Engineer: The surface this antibody Fv covers runs from a strand through a glycine-rich loop into a helix, on a ferrous iron transporter FeoA-like domain-containing protein from Gammaproteobacteria.

The target sequence is: MIKHNTSTKAFPLVMASKGEWVEIVGVTGGQVWENELVELGLIDGKKIQICHNYRASGMVVIHKGTRVALGKMLVHKVMVVPVLN

The starting Fv is: VH: DVQLQESGPSLVKPSQTLSLTCSVTGDSSIVVTLSWIRKFPGNRLEYMGYVFLDNNTYYNPSLKSRISITRDTSKNQYYLDLNSVTTEDTATYYCANLFRGYWGQGTLVTVSA VL: DIVLTQSPATLSVTPGNSVSLSCRASQSVYKQLHWYQQKSHESPRLLIKYISIRDSGIPSRFRGRGRGTRFRLSINSVETEDFGMYFCQQRWTDPATFGGGTKLEIK

The predicted pose of the binder on its target:
């Protein structure tokens, strides 16, 4: 059974809602996108929370209490699953 | 958690196609990228290529179009085909999700006449 | 391709002592440098990711450091279960590449 009685199918970060907690499980579209994620400091395996979702203009997430702005291209390449706070 | 398991023949004759399957069980939905890596005698590791959830692939140029990596979404299986093998393709073959560090147990394939 | 050169090729150590393993990249790999352990007849085990982050369940005696082209894996107070092969890996550019390995063996 997949955790929490929901499908935990990975989905693009851009589809996550304000307030939702997610874990990054992979990156698509080539190594450049994983490299950008690493440079932003988001890759330590910890959960992040959606602060603002501007859709076509990108996103702001909270990671370890710090707001991190994510560009519009990156949020389509990052794959996440829901997690509990 | 995710479990990866390689399967296929352990012996292949030169000039044939080496075909392997990677079966994924557990939380298979978090396998965004599936990679194939092989380890030669003498402990040299070679990255062969990968496939994404959207079926886009990357192949190491060193394999010169001999390689094909595909998947069957309904079976949670990934496939490696390596054409025109020689004895230099003798190695232990692994499937892996490198982002999360999951590896299969590996399968030794010997190429011998 | 980015070449990773590991040294020494073999490192003999008495359990309880500490060791440091070297990995040098032919060009900068930024933070995309990872360490694996592989024991006989086992698959590779991810130890350290992104230079210095221990994977889940990895004992604190394993520590990674470095930047640019020079990286080290330290093992404080080596335990008998630590003997085996250690590989560095880069994923900065495709194809990913691995170092030639360091064999850690009992002295």
């Amino acid at each position: 059974m997949i955790k929490h009685n929901t499908s935990t199918k990975a989905f693009p970060l851009v589809m996550a809602s304000k307030g939702e907690w997610v874990e990054i499980v992979g990156v698509t579209g080539g190594q450049v996108w994983e490299n950008e994620l690493v440079e932003l400091g988001l890759i330590d395996g910890k959960k992040i929370q959606i602060c603002h979702n501007y859709r076509a203009s990108g996103m702001v997430v909270i990671h370890k209490g710090t707001r991190v702005a994510l560009g519009k291209m990156l949020v389509h390449k990052v794959m996440v699953v829901p997690v509990l706070n | 958690d995710v479990q990866l398991q390689e399967s296929g023949p352990s012996l292949v004759k030169p000039s044939q196609t080496l075909s392997l399957t990677c079966s994924v069980t557990g939380d298979s939905s978090i396998v965004v990228t599936l990679s194939w890596i092989r380890k030669f005698p003498g402990n040299r590791l070679e990255y062969m290529g990968y496939v994404f959830l959207d079926n886009n692939t990357y192949y190491n140029p060193s394999l010169k179009s001999r390689i094909s990596i595909t998947r069957d979404t309904s079976k949670n299986q990934y496939y490696l085909d390596l054409n025109s093998v020689t004895t230099e393709d003798t190695a232990t073959y692994y499937c892996a999700n490198l982002f999360r560090g999951y590896w299969g147990q590996g399968t030794l394939v010997t190429v011998s006449a | 391709d980015i070449v990773l050169t590991q040294s020494p090729a073999t490192l003999s150590v008495t359990p309880g002592n500490s060791v440091s393993l070297s990995c040098r990249a032919s060009q900068s790999v930024y933070k995309q440098l990872h360490w694996y352990q592989q024991k006989s007849h086992e698959s590779p085990r991810l130890l350290i990711k992104y230079i210095s982050i221990r994977d889940s369940g990895i004992p604190s005696r394993f520590r990674g450091r470095g930047r640019g082209t020079r990286f080290r894996l330290s093992i404080n107070s080596v335990e008998t279960e630590d003997f085996g092969m250690y590989f560095c890996q880069q994923r900065w550019t495709d194809p990913a590449t691995f170092g030639g390995g360091t064999k850690l063996e009992i002295k």

How do they meet?

Analyst: With each chain numbered sequentially, the heavy chain mainly covers target Glu23 to Gly30. The light chain meets the target helix around Glu34 and Val38, and reaches Ile43 and Asp44. Every structure and every effect on binding here comes from computation, with no measurement behind it. A mutation carries forward only if its candidate ranks higher than the running best.

Engineer: What does light-chain glutamine 32 to serine do?

Analyst: Gln32 hydrogen-bonds to target Glu34 and Asn35. The candidate ranks higher and becomes the running best. Serine makes no steady target contact, so fitting glutamine against the helix may cost more than its hydrogen bonds return.

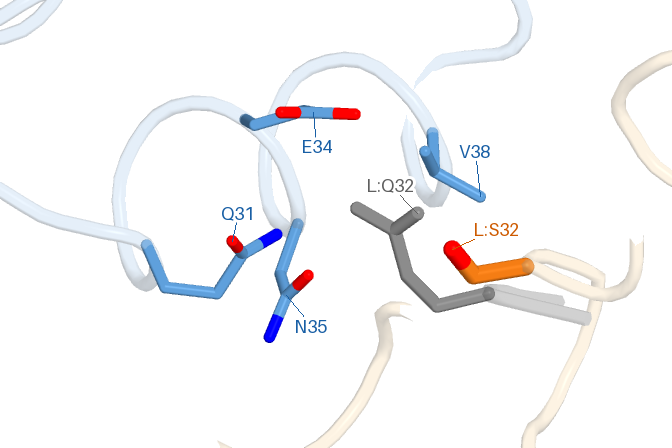
Light-chain glutamine 32 (gray) to serine (orange), with target Gln31, Glu34, Asn35 and Val38 in blue. Each close-up shows one of several predicted models, with close polar atoms joined by dashes; the text follows the consensus of the predictions, so the two can differ.

Engineer: And heavy-chain aspartate 27 to lysine?

Analyst: Asp27 only grazes target Thr8. Lysine ranks lower, so aspartate stays. The new side chain brushes target Glu23, while heavy-chain Arg100 loses contact with target Val25. Perhaps the added positive charge disturbs that arginine.

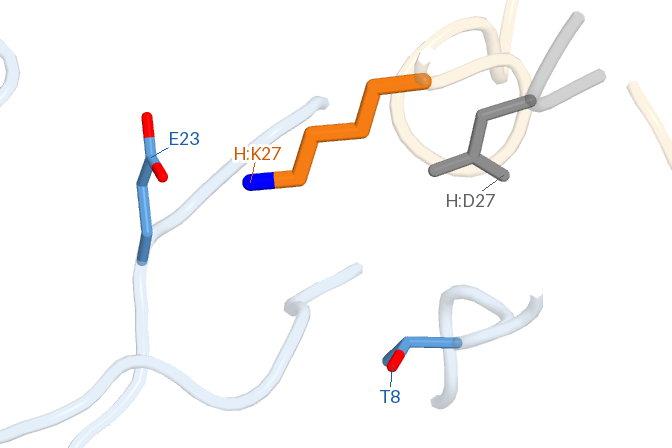
Heavy-chain aspartate 27 to lysine, with target Thr8 and Glu23.

Engineer: What about heavy-chain phenylalanine 99 to asparagine?

Analyst: Phe99 lies against target Ile24, Val25, Gly26 and Glu34. This candidate ranks far lower. Its position on the target cannot be modelled reliably, but a small polar amide probably cannot replace the ring's broad nonpolar surface.

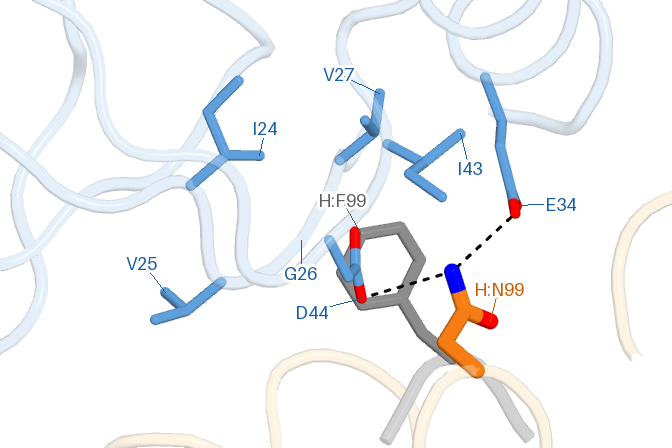
Heavy-chain phenylalanine 99 to asparagine, with target Ile24, Val25, Gly26 and Glu34.

Engineer: How does heavy-chain isoleucine 30 to valine fare?

Analyst: Ile30 rests on target Val25. The ranking is about the same, and isoleucine stays. Valine keeps that contact, suggesting the extra carbon contributes little.

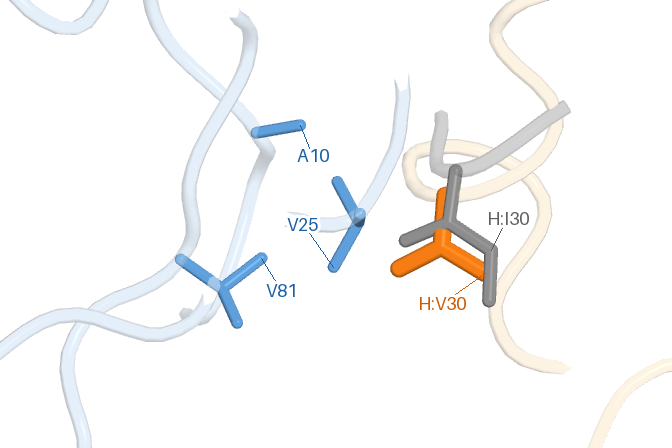
Heavy-chain isoleucine 30 to valine, with target Ala10, Val25 and Val81.

Engineer: And light-chain isoleucine 53 to valine?

Analyst: Ile53 touches target Ile43 and Asp44. The candidate is roughly level with the running best. Valine reaches only Asp44, so this position's contact with Ile43 seems dispensable.

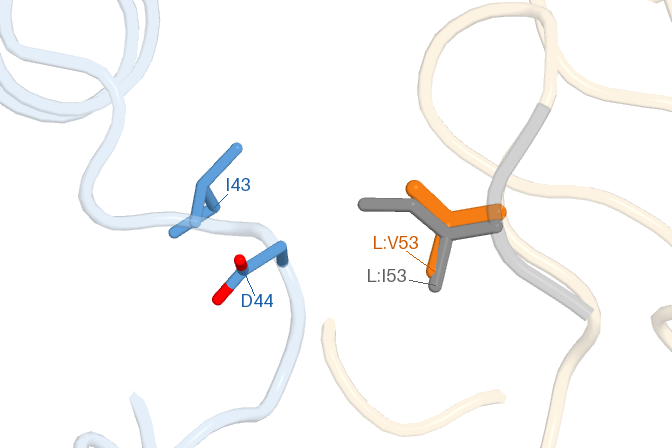
Light-chain isoleucine 53 to valine, with target Ile43 and Asp44.

Engineer: What happens with light-chain tyrosine 30 to asparagine?

Analyst: Tyr30 leans on target Val38 and Glu39. Asparagine ranks higher and joins Ser32 in the running best. It only skims those two residues, which suggests that the ring crowds this part of the helix.

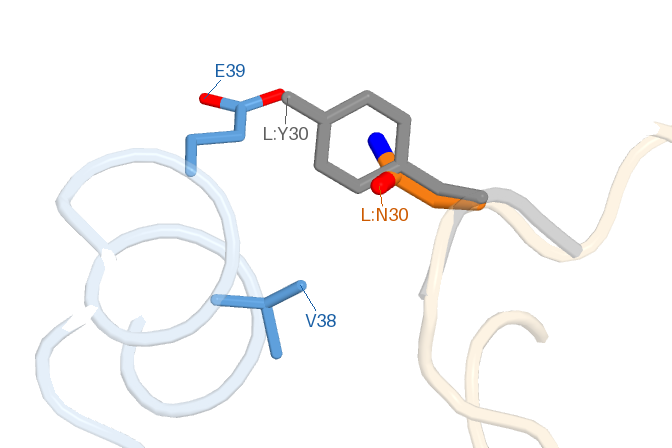
Light-chain tyrosine 30 to asparagine, with target Val38 and Glu39.

Engineer: What about the reversal, light-chain serine 32 to glutamine?

Analyst: Ser32 has no lasting contact with the target. Restoring glutamine ranks lower, so serine stays. Glutamine again hydrogen-bonds to target Glu34 and Asn35. It and light-chain Lys31 now touch target Val38, while light-chain Trp92 loses that contact. The smaller serine may let the tryptophan settle better.

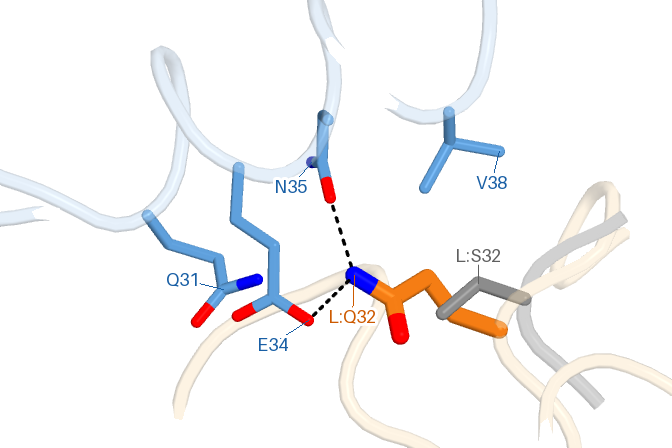
Light-chain serine 32 to glutamine, with target Gln31, Glu34, Asn35 and Val38.

Engineer: And heavy-chain asparagine 56 to aspartate?

Analyst: Asn56 makes no steady target contact. The mutation ranks lower and is dropped. Aspartate makes none either, so the contacts leave this result unexplained.

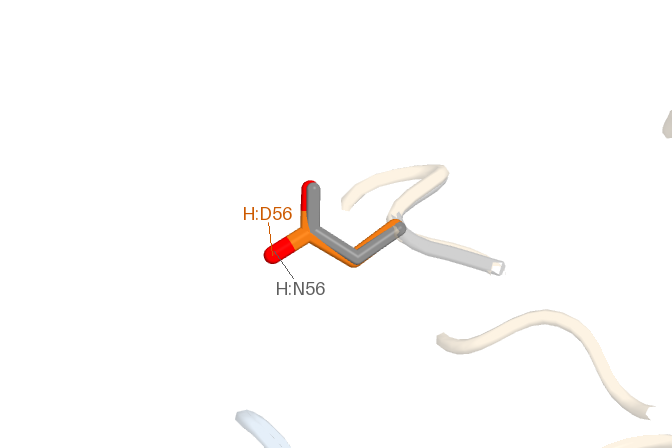
Heavy-chain asparagine 56 to aspartate, with no target residue near enough to show.

Engineer: What does light-chain tryptophan 92 to isoleucine do?

Analyst: Trp92 covers target Asn35, Val38 and Glu39, and its backbone hydrogen-bonds to Asn35. Isoleucine ranks far lower. Of those contacts, only the backbone bond survives. Light-chain Asn30 gains a hydrogen bond to target Glu39 and light-chain Lys31 touches Val38, but heavy-chain Val32 loses target Thr28 and heavy-chain Thr33 loses its bond to the target Val27 backbone. The broad ring probably helps seat both chains.

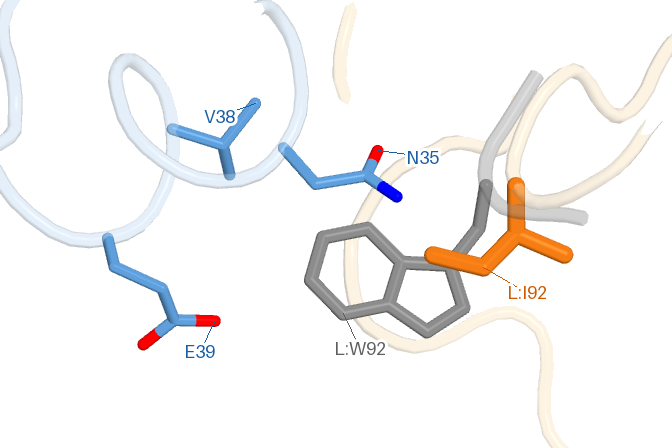
Light-chain tryptophan 92 to isoleucine, with target Asn35, Val38 and Glu39.

Engineer: How about heavy-chain isoleucine 30 to tyrosine?

Analyst: Ile30 contacts target Val25. The ranking hardly moves. Tyrosine touches target Glu23, Val25 and Val81 and hydrogen-bonds to Glu23, while heavy-chain Asp54 gains contact with target Thr28 and a bond to the Gly29 backbone. However, heavy-chain Ser29 loses its bond to the target Ala10 backbone, and heavy-chain Val32 loses target Val27 and Thr28. The gains and losses may cancel.

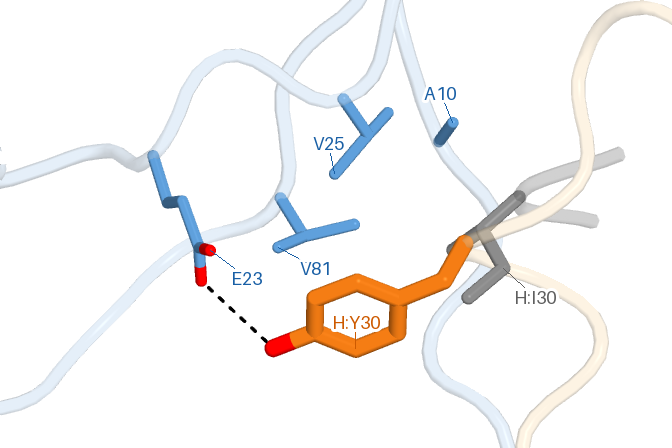
Heavy-chain isoleucine 30 to tyrosine, with target Ala10, Glu23, Val25 and Val81.

Engineer: And heavy-chain isoleucine 30 to leucine?

Analyst: The running best still has Ile30 against target Val25. Leucine ranks about equally. It touches Val25 too, as valine and tyrosine do, so some nonpolar surface there seems sufficient, whatever its shape.

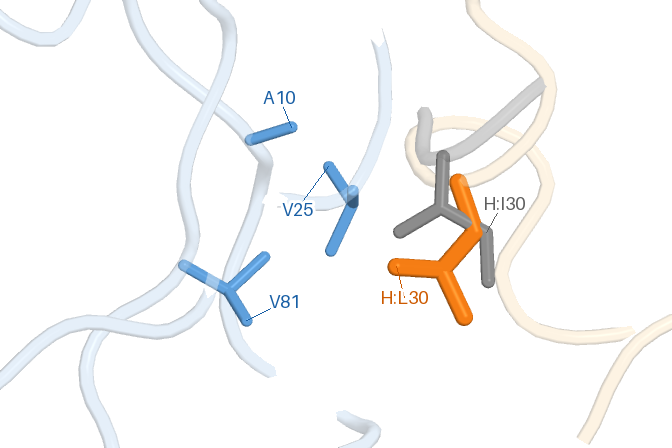
Heavy-chain isoleucine 30 to leucine, with target Ala10, Val25 and Val81.

Engineer: What comes of heavy-chain aspartate 54 to tyrosine?

Analyst: Asp54 lightly brushes target Thr28 and Gly29. With tyrosine, the candidate ranks lower. The ring finds no steady target contact, although heavy-chain Leu53 gains one with Thr28. A short polar side chain may fit better beside this loop.

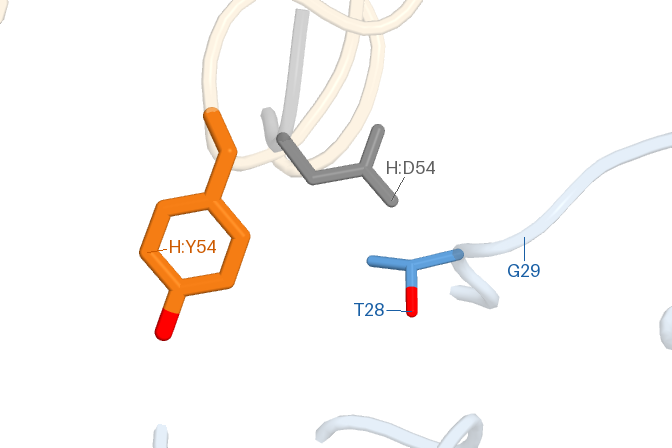
Heavy-chain aspartate 54 to tyrosine, with target Thr28 and Gly29.

Engineer: And heavy-chain phenylalanine 52 to aspartate?

Analyst: Phe52 lies along target Val27, Thr28, Gly29 and Gly30. Aspartate ranks higher and enters the running best. It still touches Thr28 and hydrogen-bonds to the Gly29 backbone, while heavy-chain Asp54 gains contact with Thr28 and heavy-chain Val32 loses it. Glycine leaves its backbone accessible, which likely suits a small hydrogen-bond acceptor.

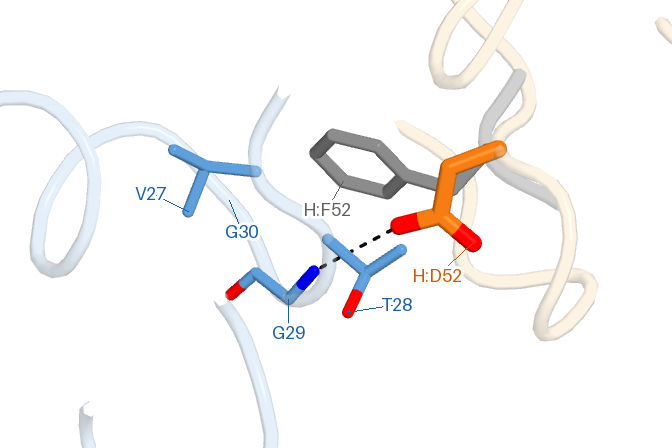
Heavy-chain phenylalanine 52 to aspartate, with target Val27, Thr28, Gly29 and Gly30.

Engineer: How does light-chain tyrosine 50 to isoleucine fare?

Analyst: Tyr50 sits against target Val38 and Ile43. The rank is essentially unchanged, so tyrosine stays. Isoleucine keeps only Ile43, which heavy-chain Phe99 now touches and light-chain Ile53 no longer does. These nonpolar side chains can apparently share the patch in several ways.

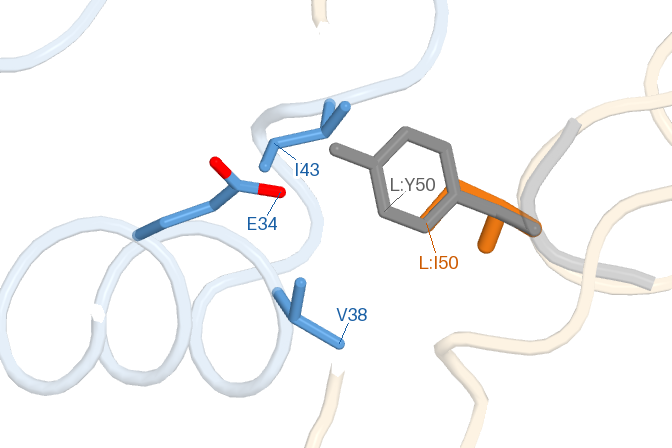
Light-chain tyrosine 50 to isoleucine, with target Glu34, Val38 and Ile43.

Engineer: What about heavy-chain tyrosine 50 to methionine?

Analyst: This tyrosine just grazes target Gly30 and Gln31. The two designs rank about alike. Methionine only brushes Gly30, so neither side chain seems to add much to the interface.

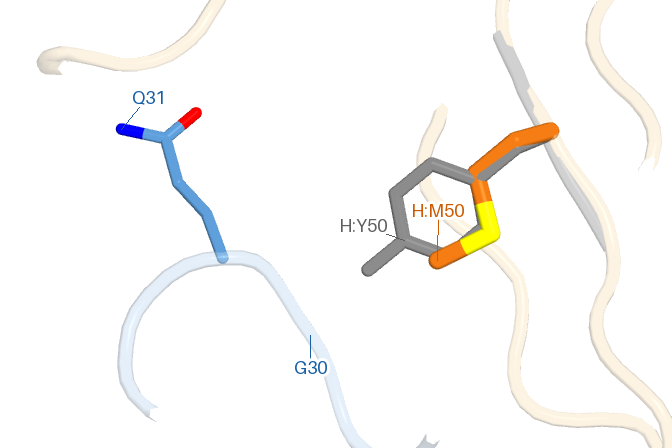
Heavy-chain tyrosine 50 to methionine, with target Gly30 and Gln31.

Engineer: Which design is best overall?

Analyst: It combines light-chain glutamine 32 to serine, light-chain tyrosine 30 to asparagine and heavy-chain phenylalanine 52 to aspartate. It ranks far higher than the start, and its interface is predicted with confidence.

Its sequence is: VH: DVQLQESGPSLVKPSQTLSLTCSVTGDSSIVVTLSWIRKFPGNRLEYMGYVDLDNNTYYNPSLKSRISITRDTSKNQYYLDLNSVTTEDTATYYCANLFRGYWGQGTLVTVSA VL: DIVLTQSPATLSVTPGNSVSLSCRASQSVNKSLHWYQQKSHESPRLLIKYISIRDSGIPSRFRGRGRGTRFRLSINSVETEDFGMYFCQQRWTDPATFGGGTKLEIK

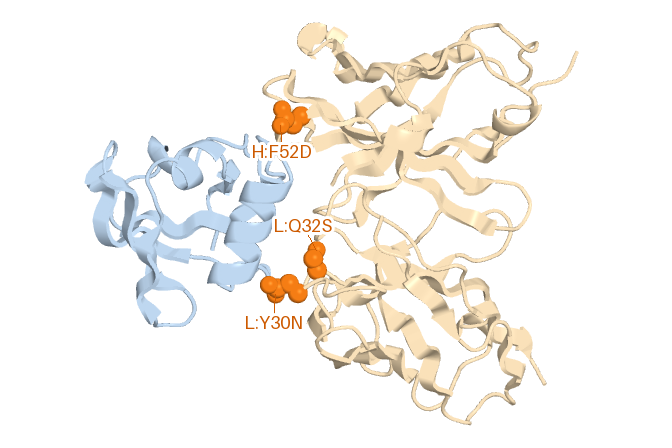
The final complex, with the target pale blue, the binder pale orange and side chains that differ from the start as orange spheres.

Engineer: What does this target want from a binder?

Analyst: The predictions favor large aromatics at heavy-chain Phe99, over the target strand, and light-chain Trp92, on the helix. Beside the glycine-rich loop they favor short hydrogen-bond acceptors, heavy-chain Asp52 and Asp54. Near the helix they favor small polar residues, light-chain Asn30 and Ser32, despite their fewer contacts.

The modelled interface also has salt bridges from heavy-chain Arg100 to target Glu23 and light-chain Arg91 to target Glu34, bonds from heavy-chain Ser29 and Thr33 to the target backbone, and nonpolar packing by heavy-chain Val32, though no mutation tests these. Heavy-chain positions 30 and 50 and light-chain positions 50 and 53 tolerate the largely nonpolar alternatives tried.

For predicted binding, avoid giving up the ring of Phe99 or Trp92, restoring bulk at light-chain positions 30 and 32, or introducing heavy-chain Lys27, Tyr54 or Asp56.